An arginine in a loop near the N terminus marks this site on an ASCH domain-containing protein from Aeromicrobium. The binder is an antibody Fv. Every structure and verdict here comes from computation, not from measured affinity.

Target: MTFTLRAGDRVMVNGRLRNVTALDAVWAPRVRDRLVELARVRSTTTYGALKEDLGLPHPANGFGRILDLVAEDCRRRQEPRLDALVVTVEHDEVGAGHGEGAAAQREKVYAHWV

Starting Fv: VH: QVQLQESGAEVMKPGASVKISCKATGYSFADYSMEWMKQRPGGGLEYIGEIIPLVNNTYYNEKFKGKATFTADTSSNTAYMQLSSLTSEDSAVYYCARLTNPGEYWGQGTTLTVSS VL: DIELTQSPATLSVTPGDSVSLSCRASQSVVNFLHWYQQKSHEPPRLLIKYASELASGIPSRFSGSGSGTDFTLSINSVETEDFGMYFCGQSLTRLLTFGGGTKLEIK

Structure prediction before any mutation:
Amino acid sequence: MTFTLRAGDRVMVNGRLRNVTALDAVWAPRVRDRLVELARVRSTTTYGALKEDLGLPHPANGFGRILDLVAEDCRRRQEPRLDALVVTVEHDEVGAGHGEGAAAQREKVYAHWV
Amino acid sequence: QVQLQESGAEVMKPGASVKISCKATGYSFADYSMEWMKQRPGGGLEYIGEIIPLVNNTYYNEKFKGKATFTADTSSNTAYMQLSSLTSEDSAVYYCARLTNPGEYWGQGTTLTVSS
Amino acid sequence: DIELTQSPATLSVTPGDSVSLSCRASQSVVNFLHWYQQKSHEPPRLLIKYASELASGIPSRFSGSGSGTDFTLSINSVETEDFGMYFCGQSLTRLLTFGGGTKLEIK
Repeated sequence: MTFTLRAGDRVMVNGRLRNVTALDAVWAPRVRDRLVELARVRSTTTYGALKEDLGLPHPANGFGRILDLVAEDCRRRQEPRLDALVVTVEHDEVGAGHGEGAAAQREKVYAHWV
Repeated sequence: QVQLQESGAEVMKPGASVKISCKATGYSFADYSMEWMKQRPGGGLEYIGEIIPLVNNTYYNEKFKGKATFTADTSSNTAYMQLSSLTSEDSAVYYCARLTNPGEYWGQGTTLTVSS
Repeated sequence: DIELTQSPATLSVTPGDSVSLSCRASQSVVNFLHWYQQKSHEPPRLLIKYASELASGIPSRFSGSGSGTDFTLSINSVETEDFGMYFCGQSLTRLLTFGGGTKLEIK
């Protein structure tokens, strides 16, 4: 497992100063590793699937923070944003892989990892 | 303000175990990763691993699995590293460190001598 | 493991000289390369973080450059307190690794 952020690090994400919590430091690397696995097979996931697959203990409002930390790790590594692989479900759930440019970002992720 | 105070020098016999302590002051001990390093005389630094005290999560360099064991006591703000089955190869200075942004802080070092 | 190779092993200089120390990584560490100074019987002291950022309280005569696999620590006009050991370390991976060091000694 590799991850550039440690518990207690202070990082600027989307104009907000965030602290990496102890829980974030345990689980963000695991989320990254799962997204790398998906990237290698040109797949996507959702918040719900990822939580189920990994047994994430975070409440629903903590998923955005985890994905922001994964995205910041990607930025620091000069890699495409892995959080683009987390898409919305078919209903009204909004994930980090939704929005303008997300599909293009996913293609960059696949090009990097495949 | 941030200070890491390690326990004193140890002289041990081969086969014994030792527990080195690192008391943290000046910050929220439980919330920060703490790293452990080894430095043999005249040698470079070697990373042993880390602990996240709040959740008791550990990571070890494979080279030290079975040799080093980390624990932490959040009530006393003290991290511990136990070294087992000591040999002369374990003679070194051991550091605890907090390497997280924004600042980096090191203990003063604990000298361990293992001799018959 | 990412191996860091430092050169030269020893630099002998006179105060006032300018010097450069080299650190090479076995694979890219992007800019996750840090420089440390260590004097006898003391813990390491962070000088440069992320290849080129001066750590708090470090004199401006220290500077760092490089990215990927090749990194340089420069000391402009060495002062007597600068003599000691210098190490590079990388933090791109969770398994931190360090170079073997360069000894800066008085000529």

Antibody residues are prefixed H: (heavy) or L: (light) and numbered sequentially along each chain; target residues have no prefix. That arginine, Arg6, forms salt bridges with H:Glu35 and H:Glu50. Each round edits the parent, the best design so far.

## Round 1

Q: H:Asn57 rests against Val26, and H:Thr100 against Arg6 and Asp9. Would H:N57E with H:T100Q be predicted to bind better or worse than the parent?

A: Neither; about the same, so the parent stays. H:Glu57 keeps Val26 and pairs with Arg30, while H:Gln100 trades Arg6 for Gly8 and a hydrogen bond to Ala7's backbone. Burying these polar groups may offset their new bonds.

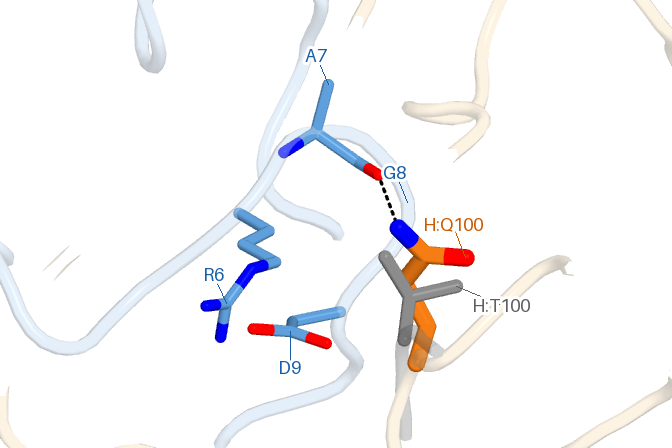
H:T100Q beside Arg6, Ala7, Gly8 and Asp9, with the old side chain gray, the new orange and the target blue. In every panel, a dashed line is a polar contact in that particular model; only those that persist from model to model count as bonds in the text.

## Round 2

Q: H:Val55 in CDR-H2 contacts the helical Ala22. Is H:V55E worse in predicted binding?

A: Yes, far worse. The variant cannot be placed reliably. A carboxylate probably suits this nonpolar patch poorly.

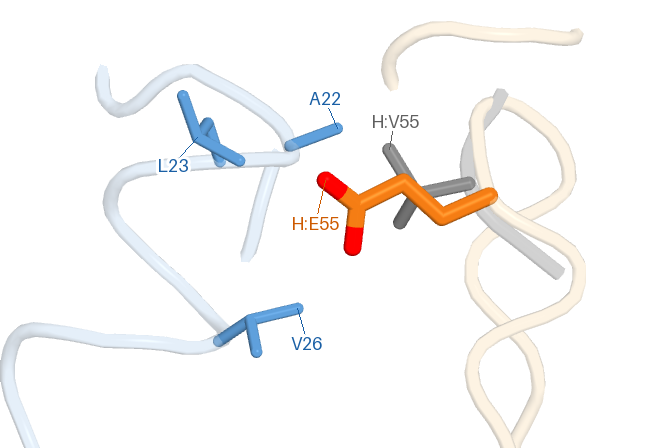
H:V55E, overlaid on the parent's pose, near Ala22, Leu23 and Val26.

## Round 3

Q: H:Pro102 in CDR-H3 grazes Arg10. Is H:P102E a predicted gain, loss or neutral?

A: A gain, and the new parent. Glutamate lies along Arg10 and forms a salt bridge, a plausible cause. Other contacts also change: L:Tyr50 bonds to Arg76, L:Leu96 meets Arg6, and H:Asp31 loses its backbone bond to Gly8.

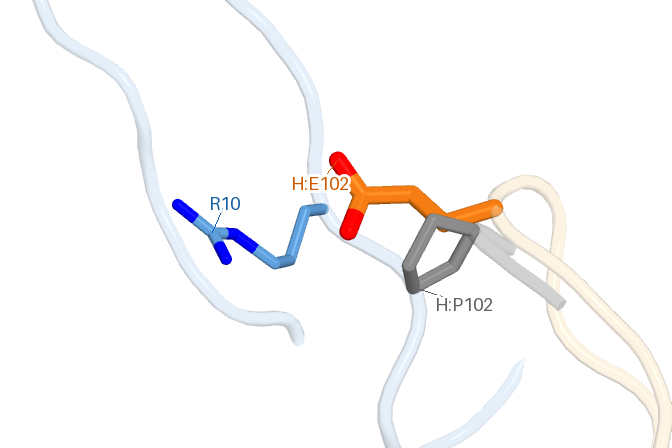
H:P102E beside Arg10.

## Round 4

Q: H:Leu54 leans on Ala22. Should H:L54T improve or weaken modelled binding?

A: Weaken it greatly. No dependable pose emerges. Threonine's hydroxyl or its branching near the backbone may be unwelcome here.

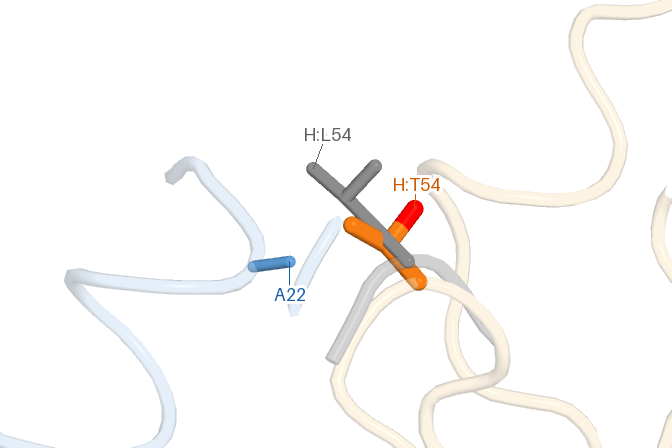
H:L54T beside Ala22.

## Round 5

Q: H:Tyr32 in CDR-H1 covers Gly8. Is H:Y32F expected to bind worse?

A: No, better, and it becomes the parent. Phenylalanine keeps the same contact, so the contacts do not explain the gain; perhaps the hydroxyl was costly to bury.

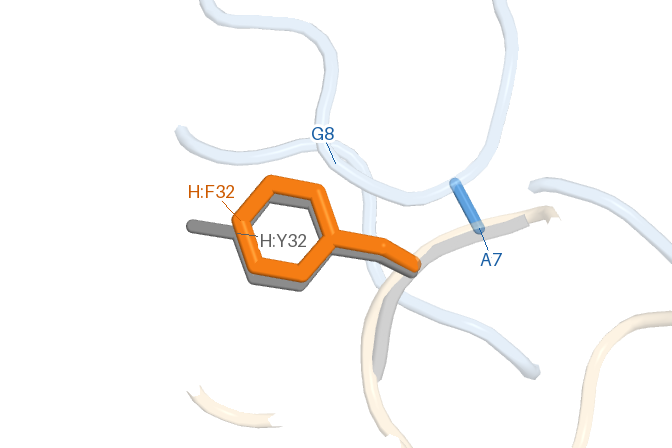
H:Y32F beside Ala7 and Gly8.

## Round 6

Q: H:Asn101 lies against Asp9, bonds to it through its own backbone, and also bonds to Arg10's backbone. Is H:N101D a gain, loss or neutral in predicted binding?

A: A large loss. The pose shifts, and the Arg10 bond disappears. Aspartate pairs with Arg76 but sits close to Asp9, whose repulsion likely outweighs that bridge.

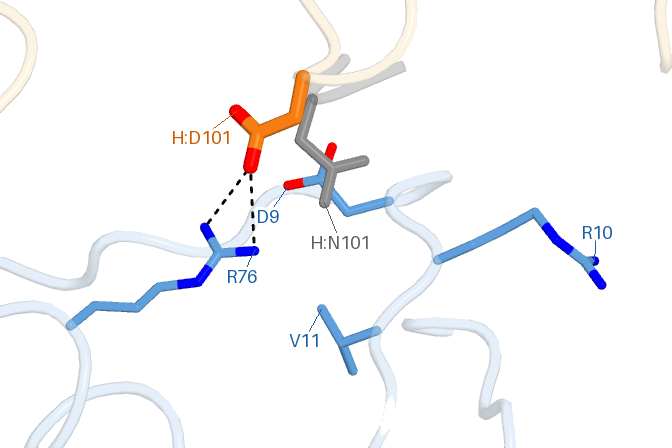
H:N101D among Asp9, Arg10, Val11 and Arg76.

## Round 7

Q: H:Phe32 sits over Gly8. Would H:F32H be predicted to bind better or worse?

A: Far worse, with no trustworthy placement. A smaller, more polar ring probably makes a poorer cover for glycine's exposed backbone.

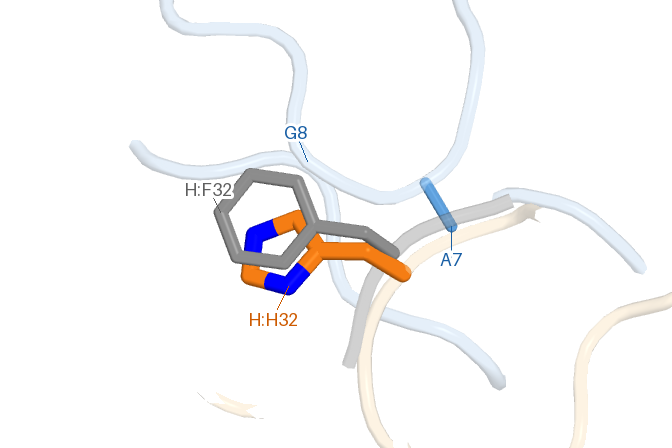
H:F32H, overlaid on the parent's pose, near Ala7 and Gly8.

## Round 8

Q: H:Glu102 pairs with Arg10, and L:Phe32 contacts Thr4 and Arg76. Is H:E102D with L:F32L worse in modelled binding?

A: No, comparable; the parent stays. Both smaller side chains only skim their partners, while L:Leu92 gains Arg77, possibly compensating. The Arg10 bridge appears dispensable in this combination.

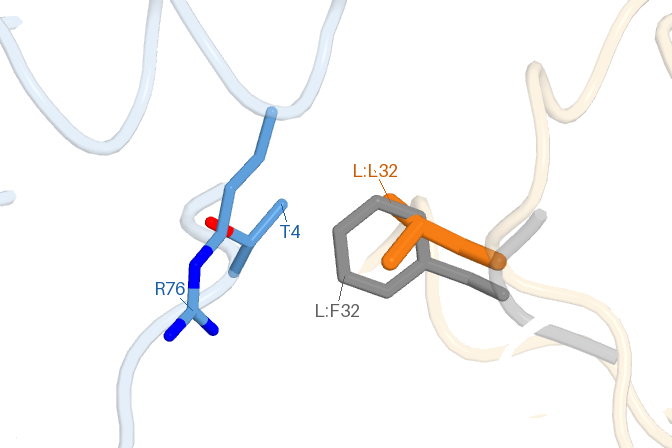
L:F32L beside Thr4 and Arg76.

## Round 9

Q: H:Asn57 contacts Val26, and L:Thr93 in CDR-L3 brushes Met1. Is H:N57V with L:T93N a predicted gain, loss or neutral?

A: A gain; both are carried forward. H:Val57 gives Val26 a nonpolar partner, and L:Asn93 settles against Thr2. H:Tyr59 also reaches Met1 and L:Arg94 bonds to Ala25's backbone, though H:Ile52 loses Ala7. Neither edit can be credited alone.

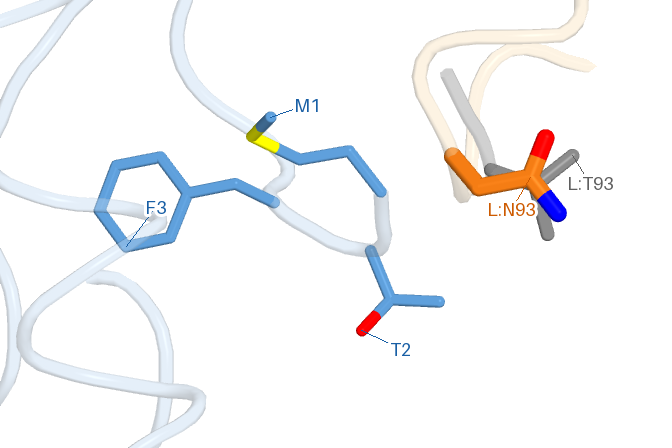
L:T93N beside Met1, Thr2 and Phe3.

## Round 10

Q: L:Leu96 flanks Arg6. Should L:L96I strengthen or weaken predicted binding?

A: Neither, so leucine stays. Isoleucine keeps the contact, suggesting either shape serves, although L:Arg94 loses its Ala25 bond.

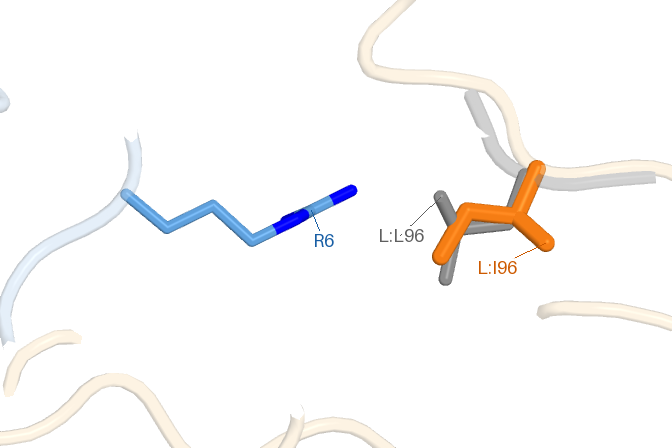
L:L96I beside Arg6.

## Round 11

Q: H:Phe32 covers Gly8, and L:Val30 meets Arg77 and Gln78. Is H:F32I with L:V30L expected to bind worse?

A: Yes, far worse. H:Ile32 still touches Gly8, but L:Leu30 keeps only Gln78. The heavy chain gains contacts with Ala7 yet loses Met1 and the H:Asn101 backbone bond to Asp9. Either the missing flat ring or the bulkier leucine could be responsible.

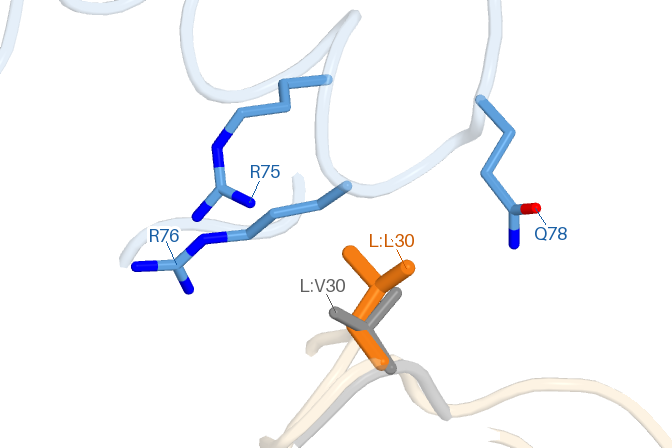
L:V30L near Arg75, Arg76 and Gln78, with the parent overlaid on the new pose.

## Round 12

Q: L:Arg94 bonds through its backbone to Met1 and Arg6, and also bonds to Ala25's backbone, despite sitting near Arg6's like charge. Is L:R94W a predicted gain, loss or neutral?

A: A loss. Tryptophan rests against Met1 and keeps the Arg6 bond, but the Met1 and Ala25 bonds vanish, as does L:Val30's contact with Arg77. Those interactions seem worth more than relief from repulsion.

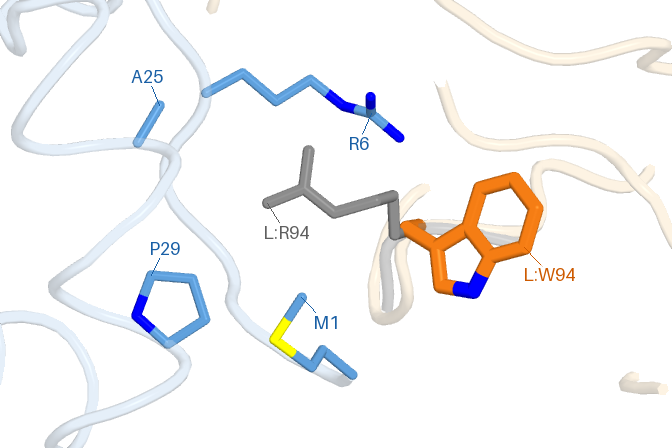
L:R94W among Met1, Arg6, Ala25 and Pro29.

## Round 13

Q: With L:Arg94 again bonded to Met1, Arg6 and Ala25, would L:R94E be predicted to bind better or worse?

A: Far worse; its position on the target becomes uncertain. Glutamate might complement Arg6, but it cannot donate a side-chain hydrogen bond to a backbone carbonyl, and Arg6 already has acidic partners.

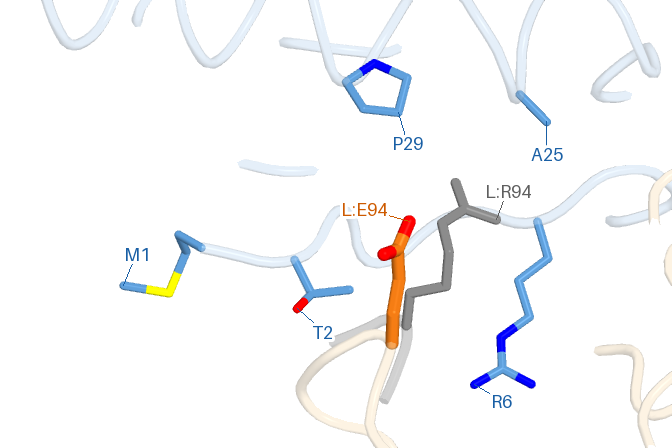
L:R94E among Met1, Thr2, Arg6, Ala25 and Pro29.

## Round 14

Q: H:Leu54 still leans on Ala22. Is H:L54A worse in modelled binding?

A: No, comparable; leucine stays. Alanine hardly reaches Ala22, so bulk seems optional. Threonine's problem was therefore more likely polarity or branching than size.

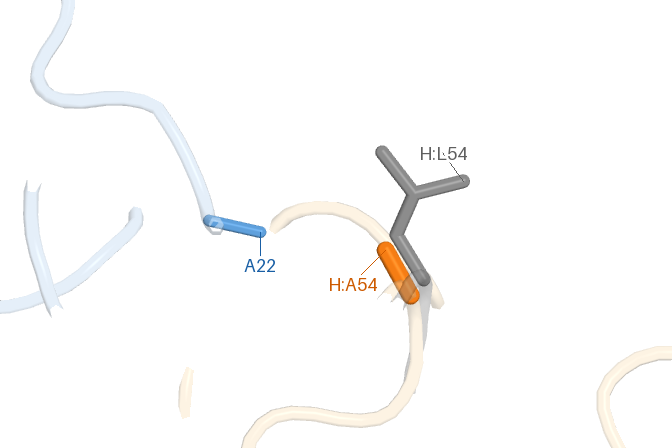
H:L54A beside Ala22.

## Round 15

Q: H:Leu99 grazes Arg6 and Asp9, and L:Phe32 contacts Thr4 and Arg76. Is H:L99I with L:F32Y a predicted gain, loss or neutral?

A: A loss. H:Ile99 remains peripheral. L:Tyr32 hydrogen-bonds to Arg76 but leaves Thr4, and L:Val30 loses Arg77. The hydroxyl may disturb the fit, though the heavy-chain edit could also contribute.

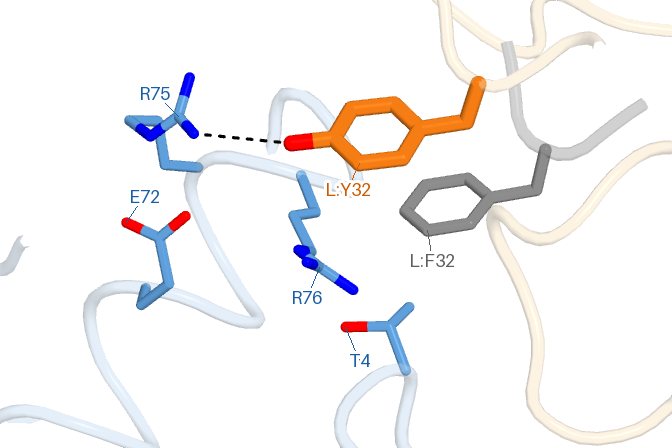
L:F32Y among Thr4, Glu72, Arg75 and Arg76.

## Round 16

Q: H:Asp31 now only brushes Ala7 and Gly8. Should H:D31T improve or weaken predicted binding?

A: Weaken it. Threonine is just as marginal, so the contacts offer no explanation.

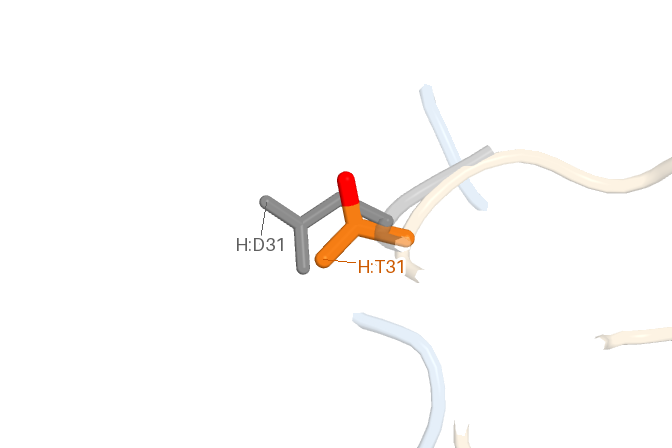
H:D31T, with no target residue close enough to draw.

## Round 17

Q: H:Ser33 shares a backbone hydrogen bond with Ala7. Is H:S33I expected to bind worse?

A: No, comparable; serine stays. Isoleucine keeps that bond and touches Arg6, and H:Ile52 regains Ala7. Losing the Arg10 bridge, H:Tyr59's Met1 contact and L:Arg94's Arg6 bond may cancel the benefit.

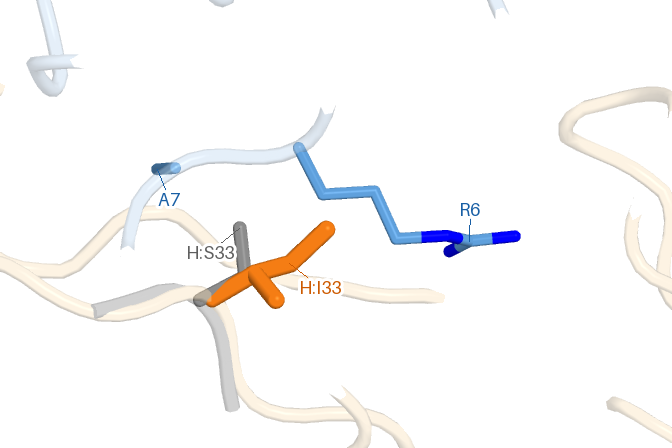
H:S33I beside Arg6 and Ala7.

## What the target wants

The best design is the round 9 variant, carrying H:Y32F, H:N57V, H:P102E and L:T93N. Its modelled interface is confident, and it is predicted to bind far better than the start.

Final Fv: VH: QVQLQESGAEVMKPGASVKISCKATGYSFADFSMEWMKQRPGGGLEYIGEIIPLVNVTYYNEKFKGKATFTADTSSNTAYMQLSSLTSEDSAVYYCARLTNEGEYWGQGTTLTVSS VL: DIELTQSPATLSVTPGDSVSLSCRASQSVVNFLHWYQQKSHEPPRLLIKYASELASGIPSRFSGSGSGTDFTLSINSVETEDFGMYFCGQSLNRLLTFGGGTKLEIK

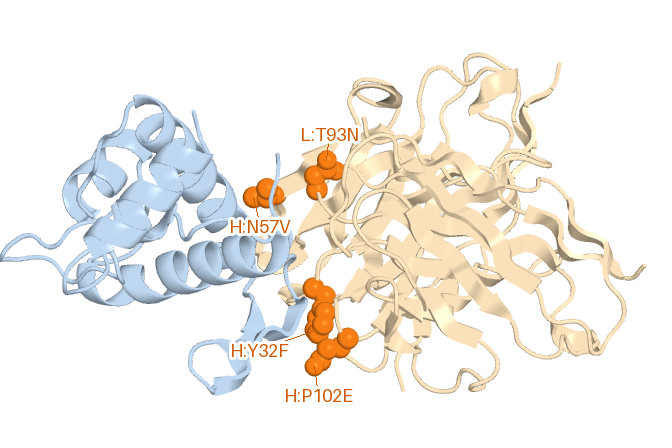
The final complex, with the target pale blue, the binder pale orange and side chains changed from the start as orange spheres.

The predicted interface centres on Arg6 through Arg10. H:Glu35 and H:Glu50 hold Arg6, though neither was varied, and H:Ser33 bonds to Ala7 through its backbone. The predictions favor phenylalanine at H:32 over Gly8, neutral asparagine at H:101 beside Asp9, and glutamate at H:102 near Arg10, although that salt bridge is not essential.

Around this centre, they favor nonpolar side chains at H:54, H:55 and probably H:57, facing Ala22 and Val26; arginine at L:94, near Met1 and Ala25; and aspartate over threonine at H:31. L:Val30 and L:Phe32 cover Arg76 through Gln78, but were only edited alongside other positions.

They disfavor acids at H:55, H:101 and L:94, threonine at H:54, histidine at H:32 and tryptophan at L:94. A new salt bridge or hydrogen bond does not by itself ensure better predicted binding.